User: I'm trying to understand a site on a protein surface that mixes three problems: a greasy patch that wants to be covered, charged side chains of both signs around it, and exposed backbone that can still form hydrogen bonds. How does a small helical protein satisfy all three at once? The target is a family 9 glycosyltransferase (heptosyltransferase) from Flavobacterium, possibly one domain of it.

Target sequence: MLSIIGSSLDKTYPLDYMSKLIDFIAAKGDVNLLFNYMPQQNEAAKIIYDGCTEATKSKIYPTALGKNIREFIAIMDSCYLIIGNDGGAINMAKALEKPSFIVFSPWIDKKGWATFEDGINHISLHLQEFKPNLFRGKSAKIIKKETAEFYREFTPELIYPKLSTFLKTHLK

Starting binder, 65 residues: MSLSDREQVPALVDLVRRFLRRMRRNGYSREQRRRFVDRILEEFARFLKDPGVFEELRERVDRQV

Co-folded model of the target and the binder:
Amino acid sequence: MLSIIGSSLDKTYPLDYMSKLIDFIAAKGDVNLLFNYMPQQNEAAKIIYDGCTEATKSKIYPTALGKNIREFIAIMDSCYLIIGNDGGAINMAKALEKPSFIVFSPWIDKKGWATFEDGINHISLHLQEFKPNLFRGKSAKIIKKETAEFYREFTPELIYPKLSTFLKTHLK
Amino acid sequence: MSLSDREQVPALVDLVRRFLRRMRRNGYSREQRRRFVDRILEEFARFLKDPGVFEELRERVDRQV
Repeated sequence: MLSIIGSSLDKTYPLDYMSKLIDFIAAKGDVNLLFNYMPQQNEAAKIIYDGCTEATKSKIYPTALGKNIREFIAIMDSCYLIIGNDGGAINMAKALEKPSFIVFSPWIDKKGWATFEDGINHISLHLQEFKPNLFRGKSAKIIKKETAEFYREFTPELIYPKLSTFLKTHLK
Repeated sequence: MSLSDREQVPALVDLVRRFLRRMRRNGYSREQRRRFVDRILEEFARFLKDPGVFEELRERVDRQV
């Protein structure tokens, strides 16, 4: 399952970068890619879908929406893992003990929210772990206002190494 | 619709109970569990439009900490 869009713009990995991550995931094996998003996010989900390669699109299920919590549980139970933005979907998947890979927003302090982080079944990445100098002398409030600029620095190339290891461990 | 919202409460409580059981099993303190419950409830508020149903959810979830 892919948590492709966060709860707000400032918690959403850039849509063009998300398409690159999805292409990377699709290239790792024969997988079904279930998009998880709210109905009001259809336009952003379409942008992500359209940004993927044709080979990747053949593996995407863009209409796999959970209408309610019971449907989400049933769909997530059928998945091997969840990857994407931090939010309700990933936290619910952790309650179901599914492997998770989180891309945190630059303005969120992951120390309080990277539950069960073990480097194997639960992995999370934060831009500050790669580019600490960007955060020097800046409050969370300032970083939140400048989230778009910070997210531009959080390129897929920074994510690919750990994502590759996670996929090798949990994809069959 | 408030009936749709109320129908979701048992499933949401069950998810929080599973998550908290996992937190206890992994040595998270009561204070850490309480902080996480508060953040989960903020995320769940997006699925619920009825404030009365949300308060029922909060009360049931708080008992699970």

Expert: The greasy part is formed by the target's Ile69, Ile73, Met92, Ala95 and Leu96, with Trp113 and Phe116 adding aromatic surface. Around them lie Lys11, Arg70 and Lys94, which are positive, and Asp86 and Glu97, which are negative. The binder meets this surface with helices 1 and 2 and the loop between them, while its third helix makes no steady contact. The structures here are computer models, and each verdict on binding comes from scoring those models, not from a laboratory measurement.

User: Start with helix 1. What happens with R18I and R25Y together?

Expert: The modelled interface deteriorates, so the parent sequence stays as it is. In the parent, the binder's Arg18 lies against the target's Ala95, and Arg25 forms a salt bridge with Glu97. Neither Ile18 nor Tyr25 keeps a lasting contact. The whole binder also shifts, and Leu15 loses Met92 while Arg22 loses His122. That loss of contact probably contributes, but the variant cannot show which mutation causes it.

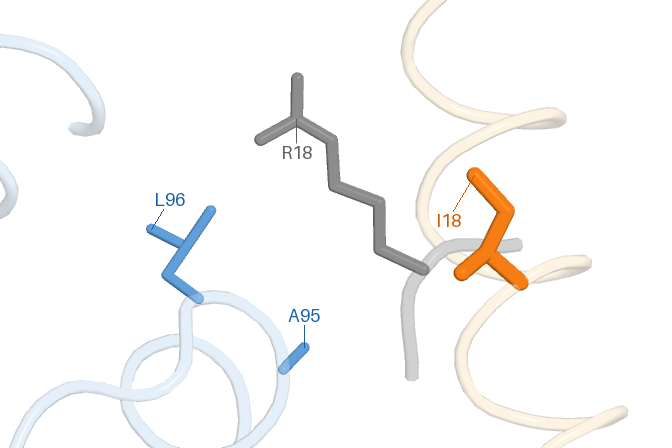
Close-up of R18I near the target's Ala95 and Leu96, with the old side chain gray, the new one orange and the target's residues blue. Dashes in these pictures mark polar contacts in a single prediction; the description keeps to bonds found in a majority of the models.

User: And if Arg25 becomes isoleucine instead, with a second isoleucine on helix 2: R25I and R39I?

Expert: The predicted effect is close to nil, and the parent sequence is kept. Ile25 gives up the salt bridge with Glu97, but Ile39 still covers the target's Trp113, as Arg39 did. Nearby, Leu15 reaches Ala95 and Glu43 touches Met92, though Glu43 loses its hydrogen bond to the backbone of Gly88. One inference is that the added nonpolar contact offsets the lost polar ones.

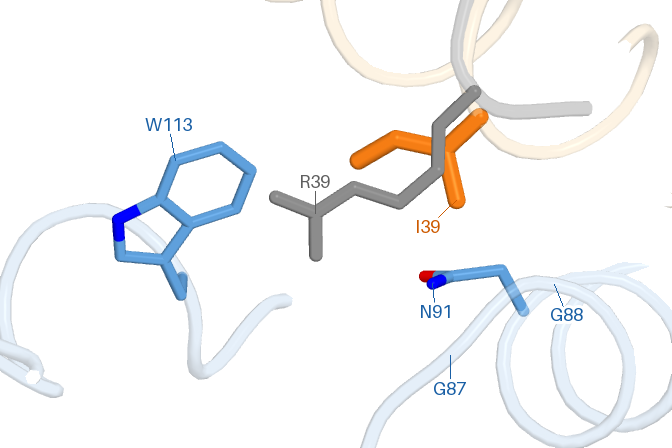
Close-up of R39I, with the old binder laid onto the new pose, beside the target's Gly87, Gly88, Asn91 and Trp113.

User: What about three phenylalanines at once: F19V on helix 1, with F44H and F47T on helix 2?

Expert: This variant is predicted to bind more weakly, and the parent sequence stands. Phe19 spans the target's Lys94, Ala95, Thr115 and Phe116; Val19 keeps only Ala95 and Phe116. His44 holds on to Met92 and adds Ile69, whereas Thr47 loses both of those residues and merely grazes Met38 and Gly66. The smaller side chains at 19 and 47 likely leave greasy surface uncovered, but their shares cannot be separated.

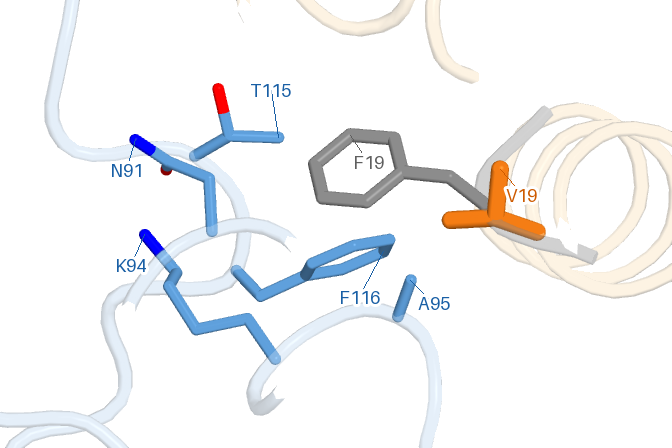
Close-up of F19V beside the target's Asn91, Lys94, Ala95, Thr115 and Phe116.

User: Next, Q8I on helix 1, Y28D in the loop and F36Y on helix 2?

Expert: Here the predicted effect is negative, so nothing is carried forward. Ile8 rests on the target's Ile69 but loses Gln8's hydrogen bond to that residue's backbone. Asp28 bonds to Thr115, yet gives up both Tyr28's contact with Phe116 and its hydrogen bond to the backbone there. Tyr36 looks good on paper: it keeps Trp113 and Thr115, adds Asn91, and hydrogen-bonds to the backbone of Trp113, Ala114 and Thr115. The loss of an aromatic ring at position 28 may outweigh those gains.

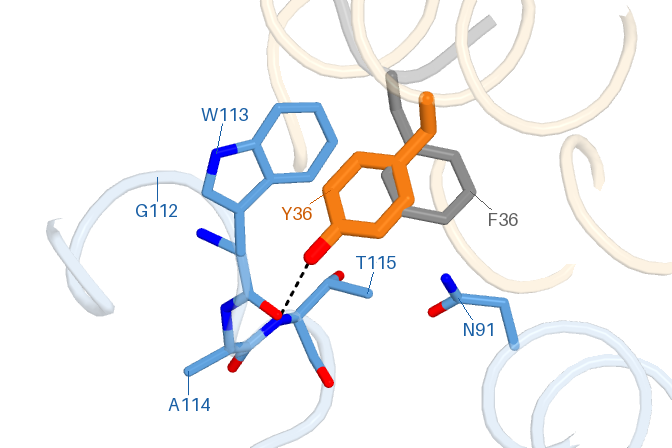
Close-up of F36Y beside the target's Asn91, Gly112, Trp113, Ala114 and Thr115.

User: Suppose the charges are rearranged, with R25E, F36K and E43R?

Expert: The modelled interface gets worse, and the parent sequence remains. Glu25 has no salt bridge with the target's Glu97, which carries the same charge. Lys36 gains hydrogen bonds to Asn91 and to the backbone of Trp113, but no longer covers Trp113's side chain and sits near Lys94, also positive. Arg43 trades Glu43's hydrogen bonds to Asn91 and the Gly88 backbone for one to Asn36, and touches Met38 and Gly88. Like charges at 25 and 36 are a plausible cost, though the three mutations are not separated.

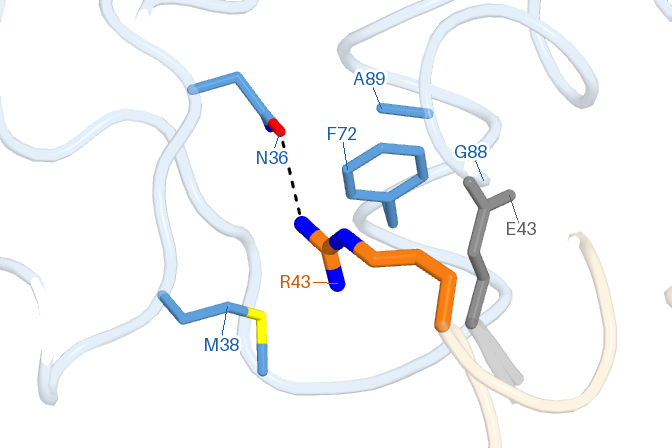
Close-up of E43R, with the old binder laid onto the new pose, beside the target's Asn36, Met38, Phe72, Gly88 and Ala89.

User: Helix 2 again: F36I, E43N and F44Y?

Expert: Predicted binding is about level with the parent sequence, which is retained. Ile36 still covers the target's Trp113 and Thr115 and adds Asn91. Tyr44 keeps Met92 and gains Ile69 and Phe72. Against that, Asn43 keeps only Gly88, Arg22 loses His122, and Arg25 loses its salt bridge with Glu97. The extra nonpolar contact may be paying for the lost polar contact.

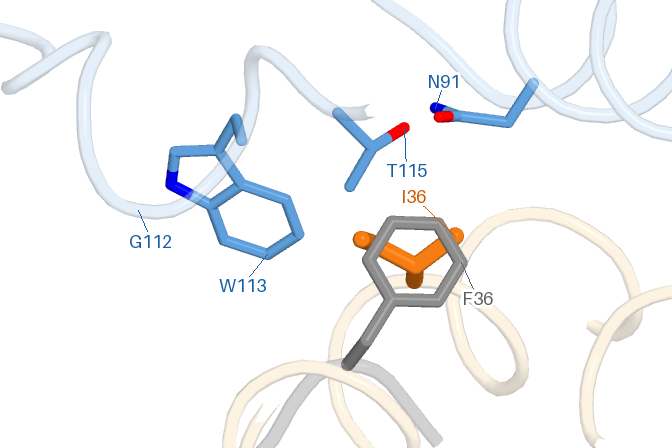
Close-up of F36I beside the target's Asn91, Gly112, Trp113 and Thr115.

User: Now Q8D and F19Y, both on helix 1?

Expert: This pair is predicted to bind more tightly, and it becomes the new parent sequence. Asp8 keeps the hydrogen bond to the backbone of the target's Ile69, adds one to the backbone of Arg70, and forms a salt bridge with Arg70's side chain. The neighbouring Glu7 now pairs with Arg70 too. Tyr19 holds everything Phe19 touched, reaches Asn91 and hydrogen-bonds to Thr115. The likely reason is polar contact added without giving up the greasy cover, but the two mutations share the credit.

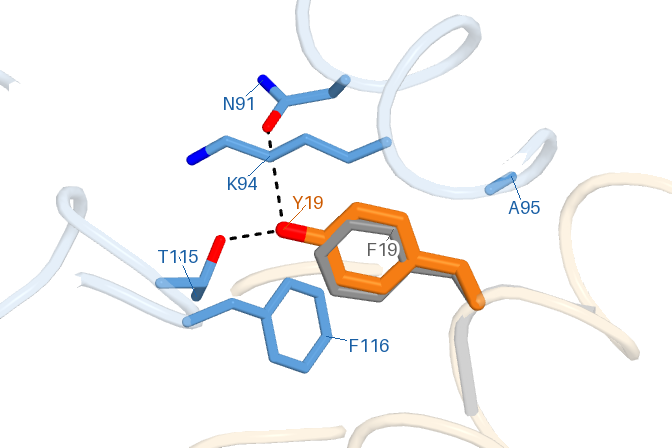
Close-up of F19Y beside the target's Asn91, Lys94, Ala95, Thr115 and Phe116.

User: From that parent, what do S4Y and Y19S do?

Expert: The modelled interface deteriorates badly, so Ser4 and Tyr19 stay. Tyr4 does settle on the target's Ile69, where Ser4 had only glancing contacts, and the binder's Met1 gains Met38, Ala89 and Met92. But Ser19 loses the hydrogen bond to Thr115 and only skims Asn91, Ala95 and Phe116. Asp8 also drops its bond to the Ile69 backbone. Serine is probably too small to replace the tyrosine ring, although S4Y may also play a part.

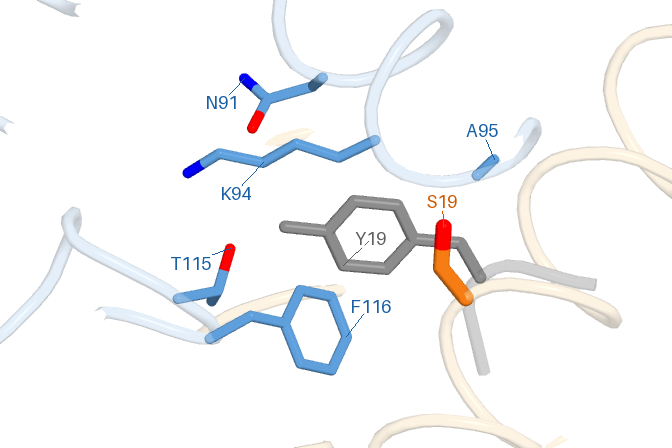
Close-up of Y19S beside the target's Asn91, Lys94, Ala95, Thr115 and Phe116.

User: What of D14E and M23W on helix 1, plus F54V on helix 3?

Expert: The predicted effect is strongly negative, and the parent sequence is unchanged. Trp23 still covers the target's Phe116, as Met23 did, and positions 14 and 54 touch nothing on the target before or after. The losses are elsewhere: Glu7 no longer lies on Arg70, Asp8 loses the Ile69 backbone, and Tyr19 loses its bond to Thr115. Tryptophan's bulk might disturb the fit, but the contacts don't identify a culprit.

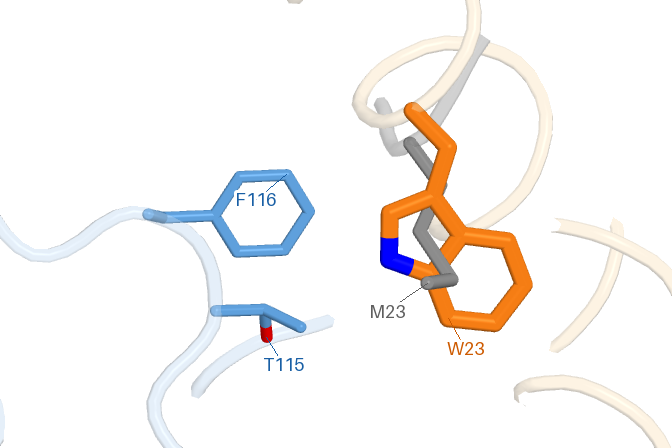
Close-up of M23W beside the target's Thr115 and Phe116.

User: Keep D14E and M23W, but replace the third mutation with E43R?

Expert: Again the variant is predicted to bind far more weakly, and it is not adopted. In the parent, Met23 covers the target's Phe116 and Glu43 touches Gly88. For the variant, the model does not settle on a trustworthy placement of the binder, so the new contacts cannot be read and no chemical reason can be given.

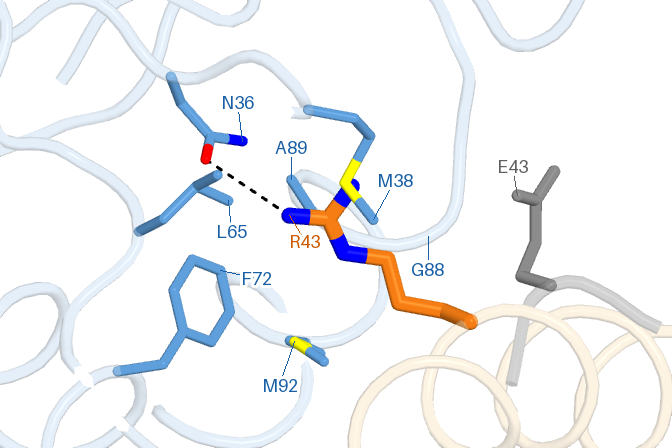
Close-up of E43R beside the target's Asn36, Met38, Leu65, Phe72, Gly88, Ala89 and Met92.

User: How does the greasy patch respond to E7D, L12H and L15K?

Expert: It responds with a weaker predicted interface, and the parent sequence is kept. Leu15 sits among the target's Ile73, Met92, Ala95 and Leu96; Lys15 keeps only Leu96. His12 just brushes Ile69 and Ile73, where Leu12 rests firmly on Ile69. Asp7 loses Glu7's salt bridge with Arg70, and the binder shifts. A charged side chain at 15 is a poor match for nonpolar surroundings, which probably contributes.

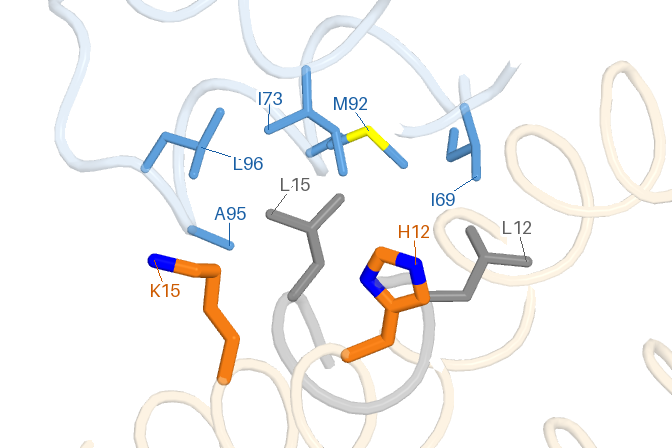
Close-up of L15K and L12H beside the target's Ile69, Ile73, Met92, Ala95 and Leu96.

User: Try R25E with two helix 3 mutations, G52L and R63A?

Expert: No real change is predicted, and the parent sequence carries on. Glu25 loses the salt bridge with the target's Glu97, while positions 52 and 63 make no contact in either version. Either that salt bridge counts for little here, or the helix 3 mutations compensate in a way the contacts don't reveal.

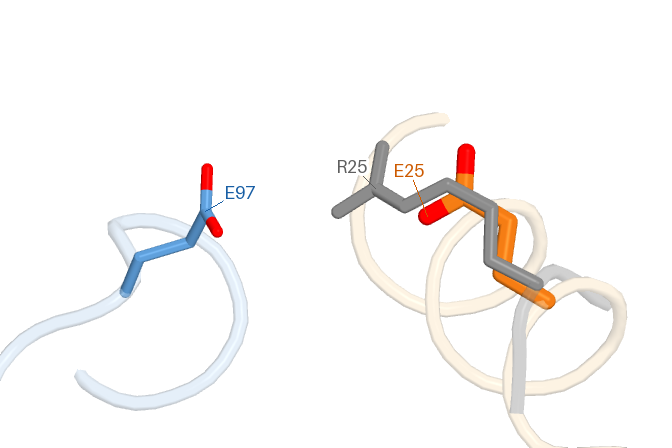
Close-up of R25E beside the target's Glu97.

User: Then Y28F in the loop and F47K on helix 2?

Expert: The modelled interface deteriorates, so both original residues remain. Phe28 still covers the target's Thr115 and Phe116, but without tyrosine's hydroxyl it loses the hydrogen bond to the Phe116 backbone. Lys47 abandons Met38 and Leu65, and Arg46 drifts off Ser7. The missing hydroxyl and the lost nonpolar contact are both reasonable suspects.

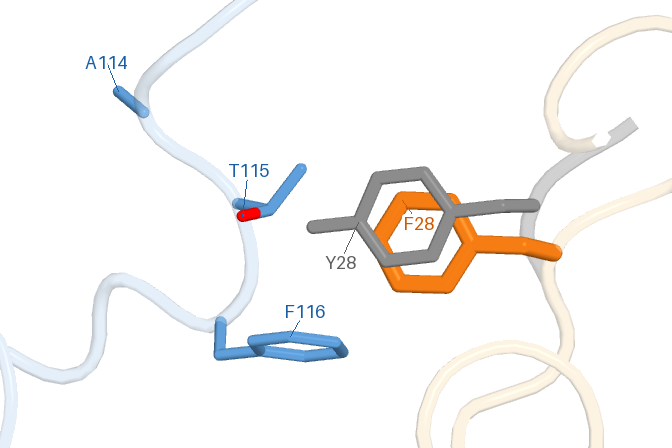
Close-up of Y28F beside the target's Ala114, Thr115 and Phe116.

User: And V16A on helix 1 with E43R and F47E on helix 2?

Expert: The predicted effect is positive, and this variant becomes the parent sequence. Arg43 forms a salt bridge with the target's Asp86, hydrogen-bonds to Asn91 and covers Gly87, Gly88 and Trp113, despite having Lys11 nearby. Glu47 largely gives up Met38 and Leu65, and position 16 touches nothing either way. Arg39 also gains a hydrogen bond to the Gly112 backbone. Pairing Arg43 with an opposite charge is a likely benefit, but E43R did not help in its earlier combinations, so its value seems to depend on context.

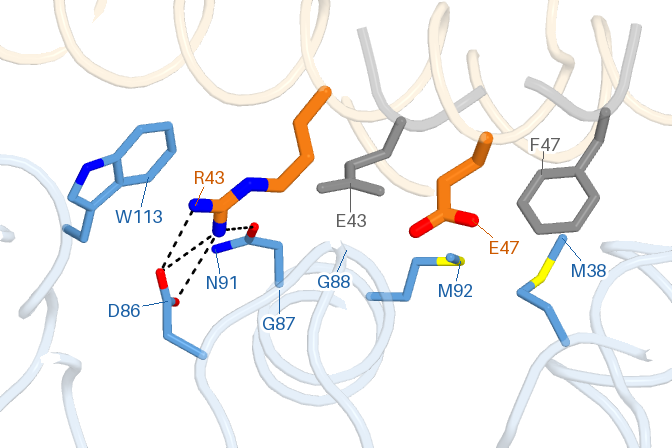
Close-up of E43R and F47E beside the target's Met38, Asp86, Gly87, Gly88, Asn91, Met92 and Trp113.

User: With Arg43 in place, what about D14E, S29N and R46E?

Expert: This variant is predicted to bind much more weakly, and the parent sequence holds. Little changes at the mutated positions: 14 and 29 stay clear of the target, and Glu46 only grazes Ser7 and Lys11. Arg43 does lose its hydrogen bond to Asn91. That seems too little to account for so large a drop, which the contacts leave unexplained.

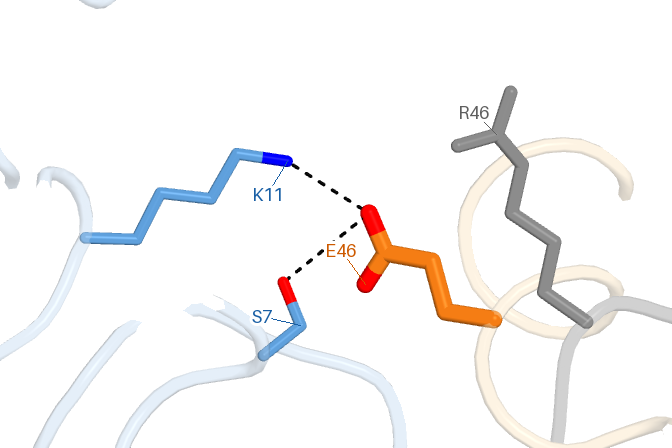
Close-up of R46E beside the target's Ser7 and Lys11.

User: And R25E with just S29N?

Expert: The modelled interface worsens, so Arg25 and Ser29 are kept. Glu25 loses the salt bridge with the target's Glu97, and Asn29 makes no contact. Placing a negative charge near another may cost something, yet R25E came out level in the previous parent alongside G52L and R63A, so the penalty is not a fixed one.

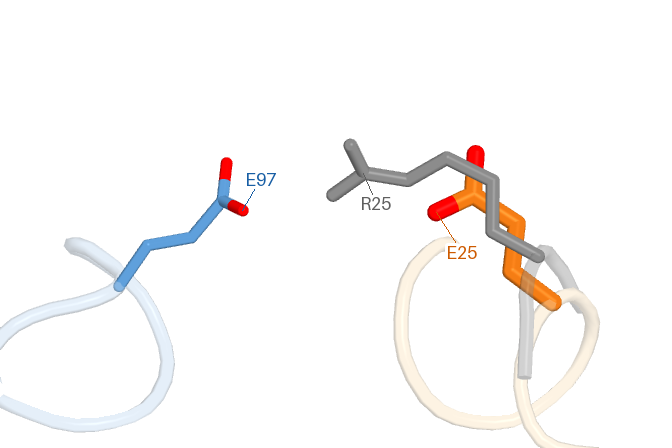
Close-up of R25E beside the target's Glu97.

User: Does M23W fare differently with E7D and E55A?

Expert: No, the predicted effect is strongly negative, and the parent sequence stays. Trp23 covers the target's Phe116 and also Thr115. Asp7 touches Arg70 but loses Glu7's salt bridge, perhaps because its side chain is shorter. Asp8 loses Asn68 and the Arg70 backbone, and Tyr19 swaps its bond to Thr115 for one to the Asn91 backbone. Position 55, on helix 3, is away from the target throughout.

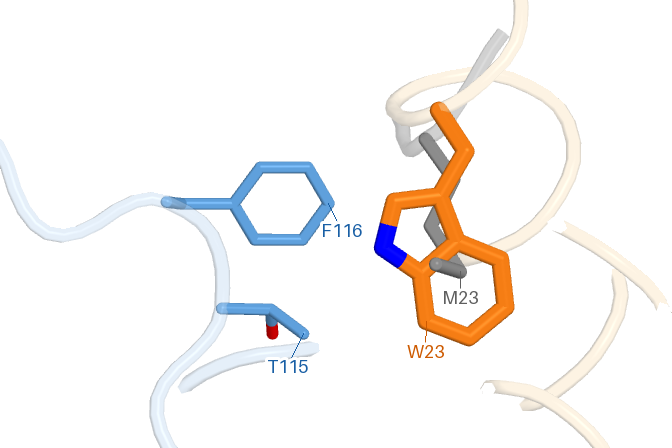
Close-up of M23W beside the target's Thr115 and Phe116.

User: Drop E55A, then, and keep only E7D and M23W?

Expert: Predicted binding is still far weaker, and neither mutation is adopted. E55A is therefore not needed for the collapse. Trp23 stays on the target's Phe116, Asp7 scarcely meets Arg70, and Arg43 loses its hydrogen bond to Asn91. The shorter acid at 7 and the bulkier ring at 23 are both candidates, and this pair cannot tell them apart.

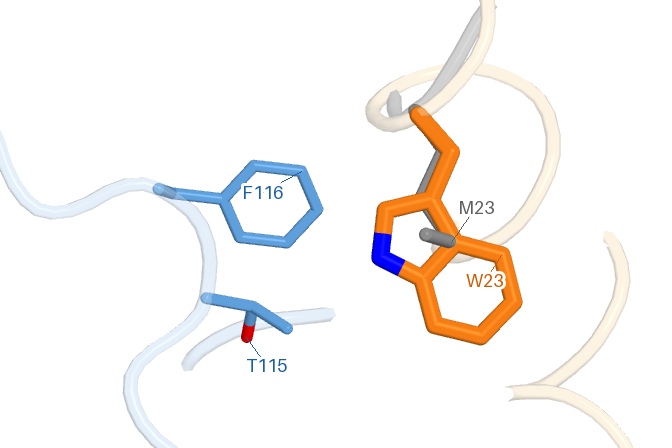
Close-up of M23W beside the target's Thr115 and Phe116.

User: What about P10D, R25E and E59R?

Expert: This one is predicted to bind more weakly, leaving the parent sequence as it was. Positions 10 and 59 face no target residue, and Glu25 again lacks the salt bridge with Glu97. The binder shifts: Leu15 loses the target's Ile73 and Met92, and Asp8 loses the Ile69 backbone, while Ser4 gains a hydrogen bond to Arg70. Reduced greasy contact at Leu15 probably matters, though its trigger is unclear.

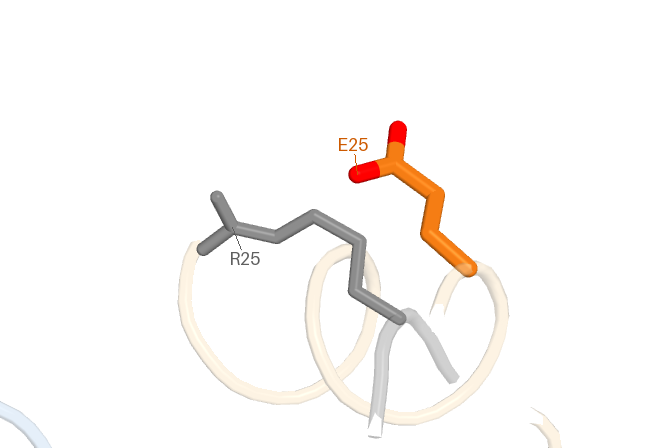
Close-up of R25E, with the old binder laid onto the new pose and no target residue close enough to be drawn.

User: So which sequence comes out on top, and what does this target want?

Expert: The best is the parent that carries Q8D, V16A, F19Y, E43R and F47E, predicted to bind far more tightly than the starting design.

Final sequence: MSLSDREDVPALVDLARRYLRRMRRNGYSREQRRRFVDRILERFARELKDPGVFEELRERVDRQV

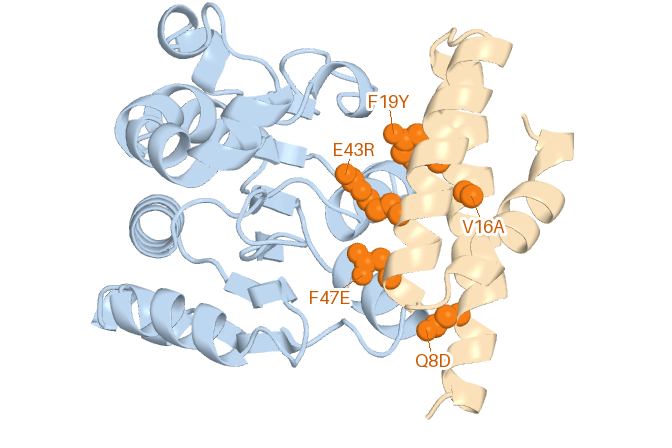
The whole final complex, with the target pale blue, the binder pale orange and the side chains that differ from the start shown as orange spheres.

The predictions favor a greasy centre with polar contacts at its edges. On helix 1, Leu12 and Leu15 cover the target's Ile69, Ile73, Met92, Ala95 and Leu96; the one variant that makes them polar or charged loses ground. Position 19 wants a large aromatic that can also hydrogen-bond: tyrosine is in the winning pair, while valine and serine appear in losing variants.

At the end of helix 1, acids suit Arg70. Asp8 also reaches backbone, and Glu7 looks safer than aspartate, though E7D was never tried alone. Met23 is best left alone, since every variant with M23W falls far, always in company. Tyr28 merits keeping for both its ring and its hydroxyl.

On helix 2, position 36 favors a nonpolar side chain: isoleucine holds level, while lysine and tyrosine sit in losing combinations. Arg43 suits Asp86 and Asn91 in the final setting, but not in every setting. Position 25 is less clear: losing its salt bridge with Glu97 is sometimes neutral and sometimes accompanies a loss, so arginine is the cautious choice.

Finally, a residue that touches nothing is not automatically free to change. D14E appears only in variants that drop sharply, and their contacts don't say why.